Substitutions in an antibody Fv designed against a GreA/GreB family elongation factor

The target is a GreA/GreB family transcription elongation factor from Myxococcia, or possibly one domain of it. Its site combines the N-terminal segment, several strands bearing acidic and hydrophobic side chains, and a glycine-rich loop.

Target sequence: MDVKSHFIEELKQVYRDRIASAGRAESEAAAEADQVHADARQREDAKSAAMLGRLESGHRRRRRQAVAEMESLLEFAEKGLRRFAAADRVDLGALVDVRIEDDGGEEERTLFFLPVGAGAELAGPGGDGWVQVVTPRSPVGKALLRARAGDSFEIVIDGRDREWTVVDVG

Starting Fv: VH: QVQLQQSRAELARPGASVKMSCKASGYKSTNYFIQWVKQRPGQALEWIGYIPVDVGEAKNNQKFKDKATLTADKSSSTAYMQLSSLTSDDSAVYYCARGKFIRSYWGQGTTLTVSS VL: DIVLTQSPAILSVTPGDSVSLSCRASQSVESGLHWYQQRSHESPRLLITYASNRASGIPSRFSGNGSGTDFTLNINSVETEDFGMYFCQQTNPEGTTFGGGTKLEIK

Predicted complex (target, then binder):
Amino acid sequence: MDVKSHFIEELKQVYRDRIASAGRAESEAAAEADQVHADARQREDAKSAAMLGRLESGHRRRRRQAVAEMESLLEFAEKGLRRFAAADRVDLGALVDVRIEDDGGEEERTLFFLPVGAGAELAGPGGDGWVQVVTPRSPVGKALLRARAGDSFEIVIDGRDREWTVVDVG
Amino acid sequence: QVQLQQSRAELARPGASVKMSCKASGYKSTNYFIQWVKQRPGQALEWIGYIPVDVGEAKNNQKFKDKATLTADKSSSTAYMQLSSLTSDDSAVYYCARGKFIRSYWGQGTTLTVSS
Amino acid sequence: DIVLTQSPAILSVTPGDSVSLSCRASQSVESGLHWYQQRSHESPRLLITYASNRASGIPSRFSGNGSGTDFTLNINSVETEDFGMYFCQQTNPEGTTFGGGTKLEIK
């Protein structure tokens, strides 16, 4: 199993955990709403039951979204993970080293360019560090798509303007 | 350019303890581990353990669990290794390293000499 | 513990030769095997990660292959700066080990 396959398995586990967590929250909200309805004697108890029902629906929506994203990840991984040469342009499946600069200094990150999983941090095997997942829909992902090593761009996130430089593609 | 700067060479007596440092030069970095490696003269590399700089919870090679204690100071981007109960077998060069999936950085090494 | 066995221990070649260095794991490490170069009195330098991925800045004359237990580092057309020690390293959730090394020396 290569390193990209390892990260895909880590991301699958992130989605499994999200699905389970949202499912438990959905079931807990449903059970609590049923208890409030069974005990309802006044208008205030009915309002509480209605609020718990809306919470259940929110958790169900989050669970279904996580399932759909995991299915999208599985479809992507089934096609096989491309190996990128250093001179290639960034595309789905690339590992990308970036340097990020602002007035406060510089930092480096390793990003994994994927169709889903934005913002997930995936641990490397054996203490090799973490990668951060980016998708084509994010500001960083839009700038990264088709970029080459050496390319620089400015990205504003939360009102903060920082310069991103692609260092390596792999 | 990222560099790992290790503390100066140490000369110690048997039974003493020493504490070495490994500092990332001038940059914040939050998504890596610092690994520690031992190399006796003319010998292979030997893994001691690693520590996540942000979290500070180490993982040690069982062989070194009573020998080496790994710590980190997130605010200074510095990792530390303390070696205790020194013997002549502890005489070696000790490296810190940071791995990335495309790039890797190594410190210059800290030489420890334990004279009997 | 996973033991990595490197062979040969010493490899004497003339610049321009192509060589292959072997690393064998005592049990499967899948693709979790890495190659390092160490010149005399220098820190190790990463060459290959995860069996076949060339590290940043490493010349194309270096390549790696293998999976499971048997791994090879290839150096096509050895250059004078390539002489030194070569180590393999395995990583897995249980920890990390290194091979004993192969010395590449000028004939």
């Amino acid at each position: 199993m290569d390193v990209k396959s390892h990260f895909i398995e880590e991301l699958k586990q992130v989605y499994r955990d999200r699905i389970a967590s949202a499912g438990r929250a959905e079931s807990e909200a449903a059970a609590e709403a049923d208890q409030v309805h069974a005990d309802a004697r006044q208008r205030e108890d009915a309002k509480s039951a209605a609020m718990l029902g809306r919470l259940e629906s929110g958790h169900r929506r989050r669970r279904r979204q996580a399932v759909a994203e995991m299915e999208s990840l599985l479809e992507f991984a089934e096609k096989g993970l491309r190996r990128f040469a250093a001179a290639d342009r960034v595309d789905l499946g690339a590992l990308v080293d970036v340097r990020i600069e602002d007035d406060g200094g510089e930092e480096e990150r390793t990003l994994f360019f994927l169709p889903v999983g934005a913002g997930a941090e995936l641990a490397g095997p054996g203490g090799d560090g973490w990668v951060q997942v980016v998708t084509p829909r994010s500001p960083v992902g839009k700038a990264l798509l088709r970029a080459r090593a050496g390319d620089s761009f400015e990205i504003v996130i939360d009102g903060r303007d920082r310069e991103w430089t692609v260092v390596d593609v792999g | 350019q990222v560099q790992l700067q290790q503390s100066r060479a140490e000369l110690a007596r048997p039974g003493a303890s020493v504490k070495m440092s490994c500092k990332a030069s001038g940059y914040k970095s939050t998504n890596y581990f610092i690994q520690w490696v031992k190399q006796r003269p003319g010998q292979a590399l030997e893994w001691i353990g690693y520590i996540p700089v942000d979290v500070g919870e180490a993982k040690n090679n069982q062989k070194f669990k009573d020998k080496a204690t790994l710590t980190a100071d997130k605010s200074s981007s510095t990792a530390y290794m303390q070696l205790s109960s020194l013997t002549s077998d502890d005489s070696a060069v000790y490296y810190c390293a940071r791995g990335k999936f495309i790039r890797s950085y190594w410190g210059q090494g800290t030489t420890l000499t334990v004279s009997s | 513990d996973i033991v990595l066995t490197q062979s040969p221990a010493i490899l004497s070649v003339t610049p321009g030769d192509s060589v292959s260095l072997s690393c064998r794991a005592s049990q499967s490490v899948e693709s979790g095997l890495h190659w390092y170069q160490q010149r005399s009195h220098e820190s190790p330098r990463l060459l290959i990660t995860y069996a076949s991925n060339r590290a940043s800045g490493i010349p194309s004359r270096f390549s790696g292959n293998g999976s499971g237990t048997d791994f090879t580092l290839n150096i096509n057309s050895v250059e004078t700066e390539d002489f030194g020690m070569y180590f393999c390293q395995q990583t897995n959730p249980e920890g990390t080990t290194f091979g004993g090394g192969t010395k590449l020396e000028i004939k």

Residues are numbered sequentially along each chain, not by an antibody convention. Each variant is made from and compared with the reference, the best design so far. All structures and outcomes are computed predictions, and none has been tested by experiment.

Against the starting reference, heavy-chain Y50→L is predicted to give a poorer binder. This CDR-H2 tyrosine rests against target G127 in the glycine-rich loop. The leucine variant has no reliable modelled pose, so its contacts cannot explain the loss, and it is dropped.

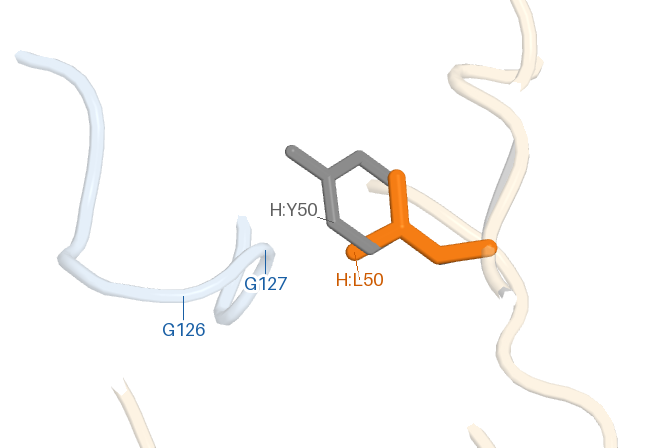
Heavy-chain Y50→L overlaid on the earlier pose, with the old side chain gray, the new one orange, and target G126 and G127 blue. Throughout, dashed lines are the polar contacts of just the one model drawn; the text follows the consensus of the predictions, so the two can differ.

For light-chain Y50→R, predicted binding goes down. The CDR-L2 tyrosine lies against target V3 and P125 and hydrogen-bonds to target D128. Arginine could in principle pair with that aspartate, but the variant cannot be placed with confidence. A ring with a hydroxyl may better suit this partly nonpolar patch, and the tyrosine stays.

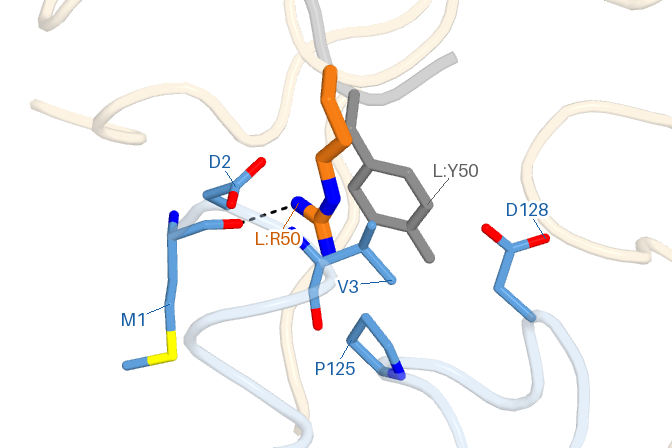
Light-chain Y50→R with target M1, D2, V3, P125 and D128.

With heavy-chain R98→Y in place, the target is predicted to be engaged less well than by the reference. The CDR-H3 arginine forms a salt bridge with target E108. The variant's pose is uncertain, but a neutral tyrosine cannot supply that charge pairing, which may explain the loss. Arginine is retained.

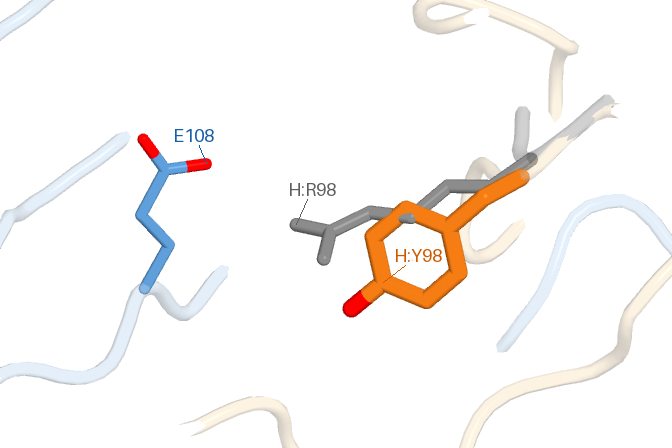
Heavy-chain R98→Y overlaid on the earlier pose, with target E108.

If heavy-chain D54→R is made, the Fv is expected to bind far better. The CDR-H2 aspartate has no stable contact, whereas arginine forms a salt bridge with target E121 and lies against target W130, which heavy-chain V55 now also touches. Replacing an acid with a long, positive side chain plausibly suits this acidic and aromatic patch, although charge need not be the whole explanation. This variant becomes the reference.

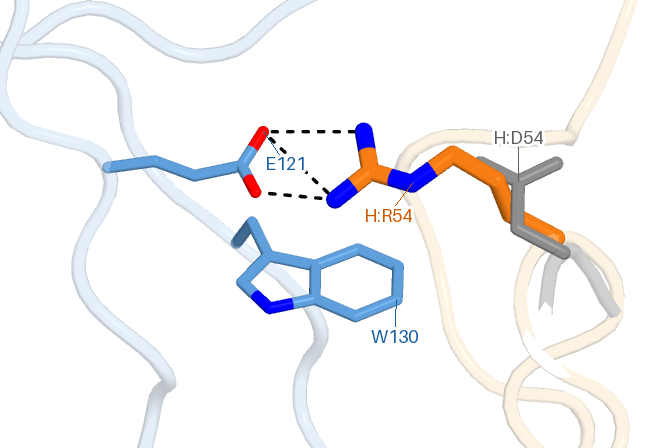
Heavy-chain D54→R with target E121 and W130.

When heavy-chain Y27→W and light-chain Y50→K are introduced, predicted binding is greatly weakened. In the reference, the heavy-chain tyrosine in CDR-H1 contacts target E106 and E108, and the light-chain tyrosine contacts target V3, P125 and D128. No dependable pose emerges for the variant, which is discarded. The result echoes that of arginine at light-chain 50, but the tryptophan may contribute.

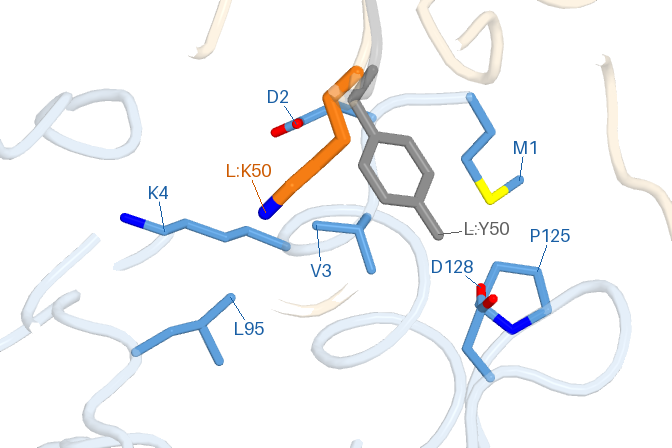
Light-chain Y50→K overlaid on the earlier pose, with target residues including V3, P125 and D128.

Against the reference, heavy-chain K100→G and I102→F, both in CDR-H3, are predicted to give a better binder. Glycine gives up the lysine's salt bridge with target D128. Phenylalanine keeps the isoleucine's contacts with target L95, D97 and D168, and trades target V96 for V169 and G170. Elsewhere, heavy-chain K28 gains a salt bridge with target E107. Broader coverage of the strands or a more flexible loop may be responsible. Both substitutions are carried forward.

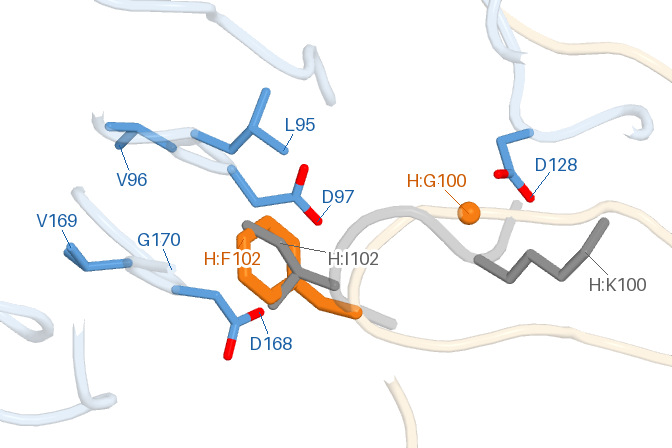
Heavy-chain K100→G and I102→F with target residues including L95, D97, D128 and D168 to G170.

For heavy-chain F102→N with light-chain N92→Y, computed binding goes down. The new asparagine hydrogen-bonds to target D97 and the target L95 backbone but no longer reaches target V169 or G170. The CDR-L3 tyrosine meets target M1, where its predecessor only grazed target P125 and G126. The added polar contacts apparently do not replace the ring's packing, though either substitution could be at fault. Neither is kept.

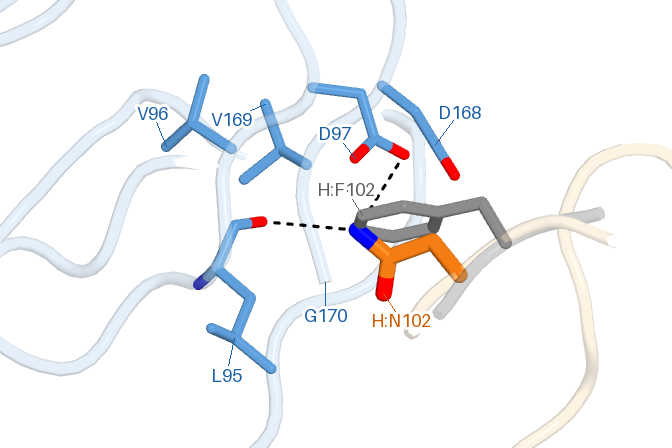
Heavy-chain F102→N with target L95 to D97 and D168 to G170.

With heavy-chain K28→R and F102→N in place, modelled engagement is worse than that of the reference. In CDR-H1, arginine exchanges the lysine's salt bridge to target E107 for one to target D102 and adds hydrogen bonds to the backbone of target G104 and E106. The asparagine behaves as before. Its presence in both weaker variants points to the lost phenylalanine as the likely cause, and the reference stands.

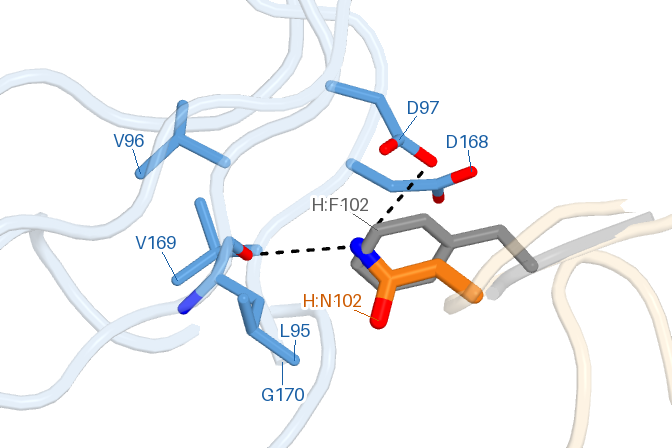
Heavy-chain F102→N with target L95, V96, D97, D168, V169 and G170.

If heavy-chain Y50→D and G99→A are made, the Fv is expected to bind about equally well. The tyrosine's packing against target G126 and G127 dwindles to a faint contact with the latter, while the CDR-H3 alanine, like glycine, only brushes target G127 and D128. The ring therefore seems dispensable here, and the contacts do not explain why leucine fared worse. The variant is not adopted.

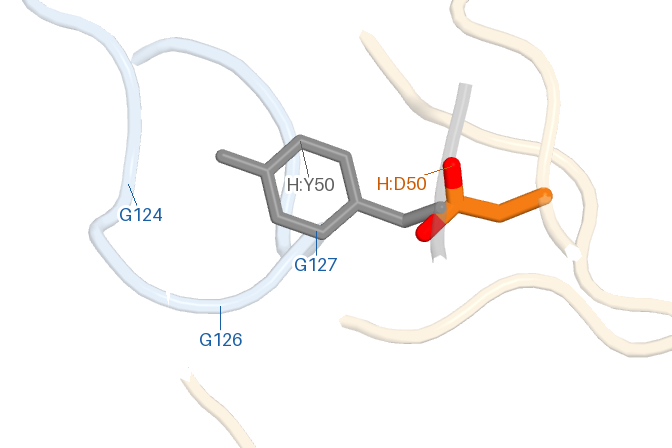
Heavy-chain Y50→D with target G124, G126 and G127.

When heavy-chain R54→E and F101→Y are introduced, predicted binding is essentially unchanged. Glutamate loses the arginine's contacts with target E121 and W130, but also removes a positive charge from beside target R109. The CDR-H3 tyrosine keeps target V3 and gains target L95, leaving target F7, T110, G124, D128 and V131. Given the earlier gain from arginine, these effects may offset one another, but the contacts do not settle this. The reference is retained.

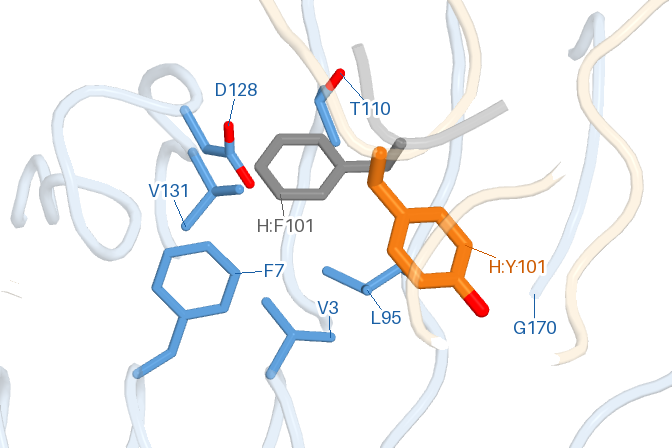
Heavy-chain F101→Y with target residues including V3, F7, L95, T110 and V131.

Against the reference, heavy-chain R98→L and G99→D are predicted to give a far poorer binder. Leucine loses the salt bridge with target E108, aspartate puts a negative charge near target D128 where glycine had none, and the pose shifts. Lost attraction and added repulsion probably compound each other, and both substitutions are rejected.

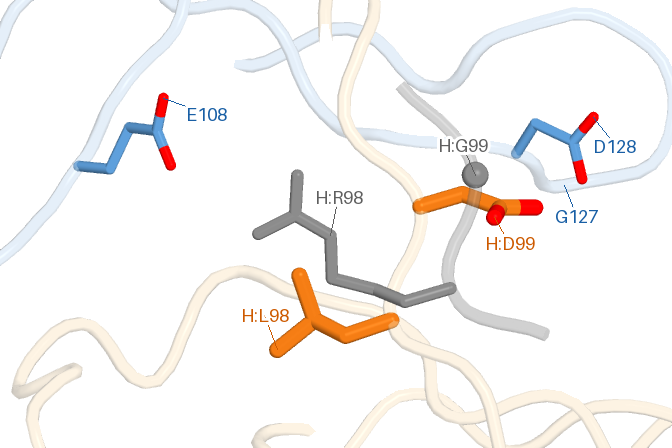
Heavy-chain R98→L and G99→D with target E108, G127 and D128.

For heavy-chain T30→Y with light-chain P93→H, predicted binding stays about level. The CDR-H1 threonine only skims target W130, and tyrosine finds no lasting contact. The CDR-L3 proline sits against target M1, H6 and P125, whereas histidine merely grazes target M1 and H6. Neither original side chain appears critical, and the reference is unchanged.

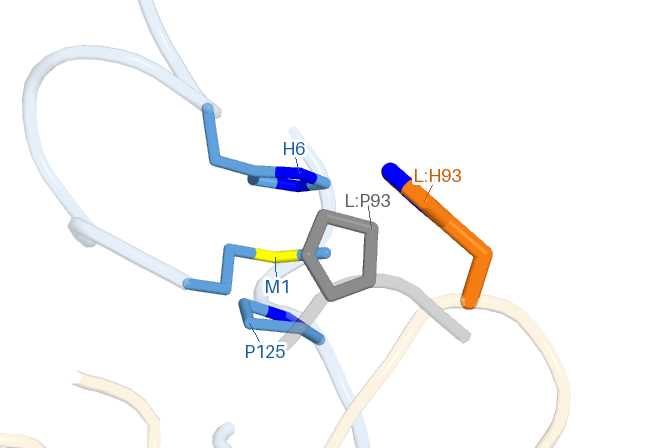
Light-chain P93→H with target M1, H6 and P125.

With heavy-chain G99→W and light-chain S31→K in place, the target is predicted to be engaged about as well as by the reference. Despite its bulk, tryptophan touches the glycine-rich loop only lightly, as glycine does. The CDR-L1 serine has marginal contact with target D2 and R83, and lysine has no consistent partner. Both side chains seem peripheral, and neither is carried forward.

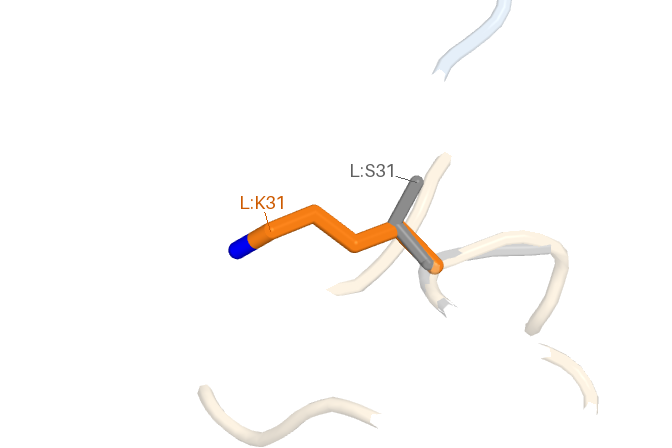
Light-chain S31→K with the earlier binder overlaid on the new pose and no target residue near enough to be drawn.

If light-chain G32→F and T91→V are made, the Fv is expected to bind better. Neither original residue holds a steady contact. The CDR-L1 phenylalanine now covers target M1, D2, H6 and P125, and the CDR-L3 valine meets the same proline. Heavy-chain Q35 and Y105 also gain hydrogen bonds to the target G127 backbone and target E108, respectively. Burial of nonpolar surface is a likely source of the gain, which cannot be assigned to either substitution alone. This variant becomes the reference.

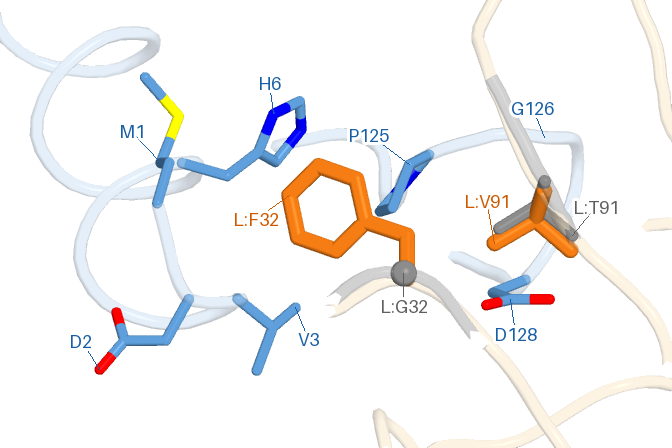
Light-chain G32→F and T91→V with the earlier binder overlaid on the new pose, beside target residues including M1, D2, H6 and P125.

When heavy-chain K28→T is introduced, computed binding is essentially unchanged. Both residues make a backbone-to-backbone hydrogen bond with target E106. Threonine adds hydrogen bonding to that backbone and contact with target G105, without evident benefit. The position seems to act mainly through its backbone here, and lysine stays.

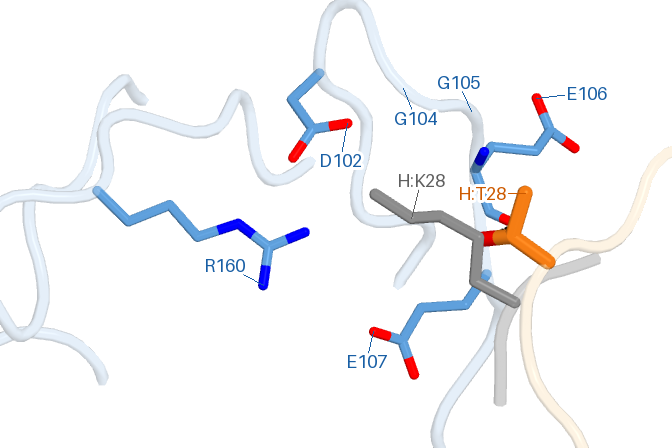
Heavy-chain K28→T with target residues including G104, G105, E106 and E107.

Against the reference, heavy-chain F33→H and light-chain S31→N are predicted to give a poorer binder. The CDR-H1 histidine contacts target G127, G129 and W130, just as phenylalanine does. Asparagine replaces the serine's hydrogen bond to the target M1 backbone with packing against target D2. The more polar ring, the lost hydrogen bond or both may account for the decline, and the variant is dropped.

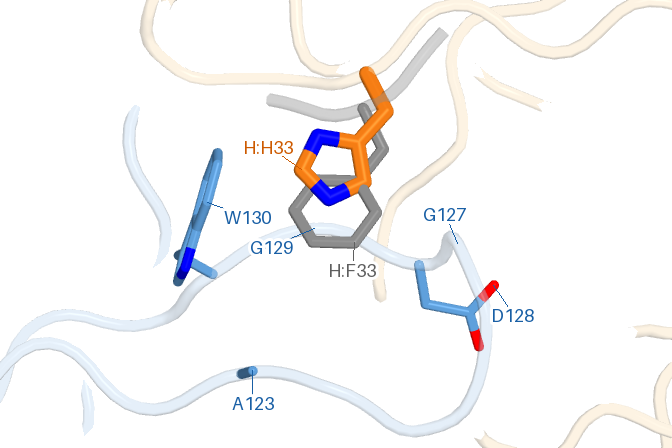
Heavy-chain F33→H with target A123 and G127 to W130.

For light-chain S52→T, predicted binding stays about the same. Serine and threonine at this CDR-L2 position both scarcely reach target R83, so the added methyl group probably has little to act on. Serine is retained.

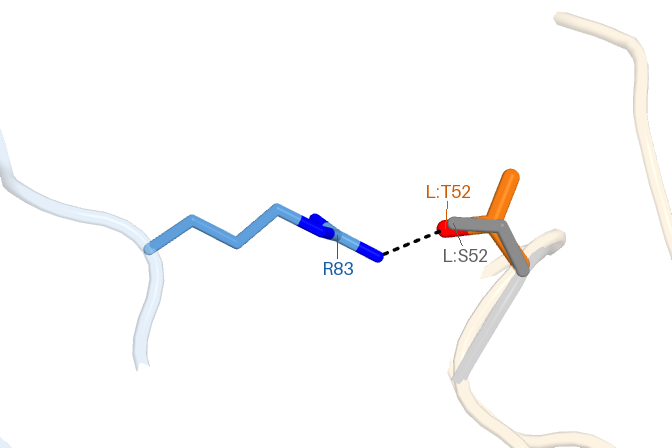
Light-chain S52→T with target R83.

The best design overall carries heavy-chain D54→R, K100→G and I102→F with light-chain G32→F and T91→V. It is predicted to bind far better than the starting Fv, and its interface is modelled with confidence.

Final Fv: VH: QVQLQQSRAELARPGASVKMSCKASGYKSTNYFIQWVKQRPGQALEWIGYIPVRVGEAKNNQKFKDKATLTADKSSSTAYMQLSSLTSDDSAVYYCARGGFFRSYWGQGTTLTVSS VL: DIVLTQSPAILSVTPGDSVSLSCRASQSVESFLHWYQQRSHESPRLLITYASNRASGIPSRFSGNGSGTDFTLNINSVETEDFGMYFCQQVNPEGTTFGGGTKLEIK

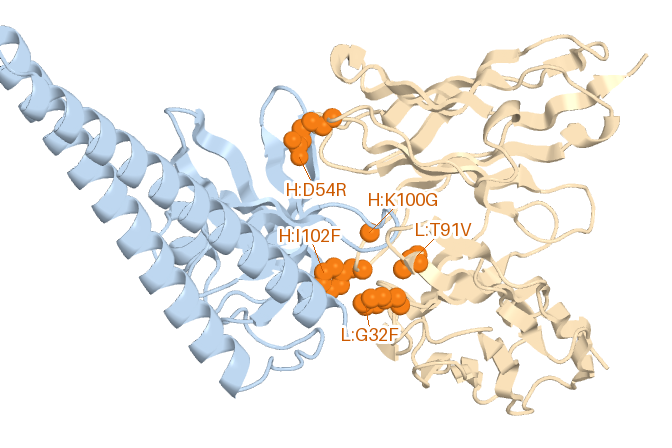
The final complex, with the target pale blue, the binder pale orange and the side chains that differ from the start as orange spheres.

The predictions favor a binder that meets the target's glutamates with positive charge and covers its loop and strands with aromatic rings. Arginine is preferred at heavy-chain 98, opposite target E108. Arginine at heavy-chain 54, opposite target E121, gives a large predicted gain over aspartate, although glutamate is tolerated alongside heavy-chain F101→Y. The favored rings are phenylalanine at heavy-chain 102, introduced with glycine at heavy-chain 100, and tyrosine at light-chain 50. Heavy-chain F101, and probably F33, support this packing, while light-chain F32 and V91 together add nonpolar cover around target P125.

The predictions argue against basic residues at light-chain 50, uncharged replacements at heavy-chain 98 and leucine at heavy-chain 50. Paired substitutions also cast doubt on asparagine at heavy-chain 102, an acid at heavy-chain 99 near target D128, and heavy-chain H33 combined with light-chain N31. Heavy-chain 28 and 30 and light-chain 52 and 93 tolerate some variation, with no predicted gain from the residues tried.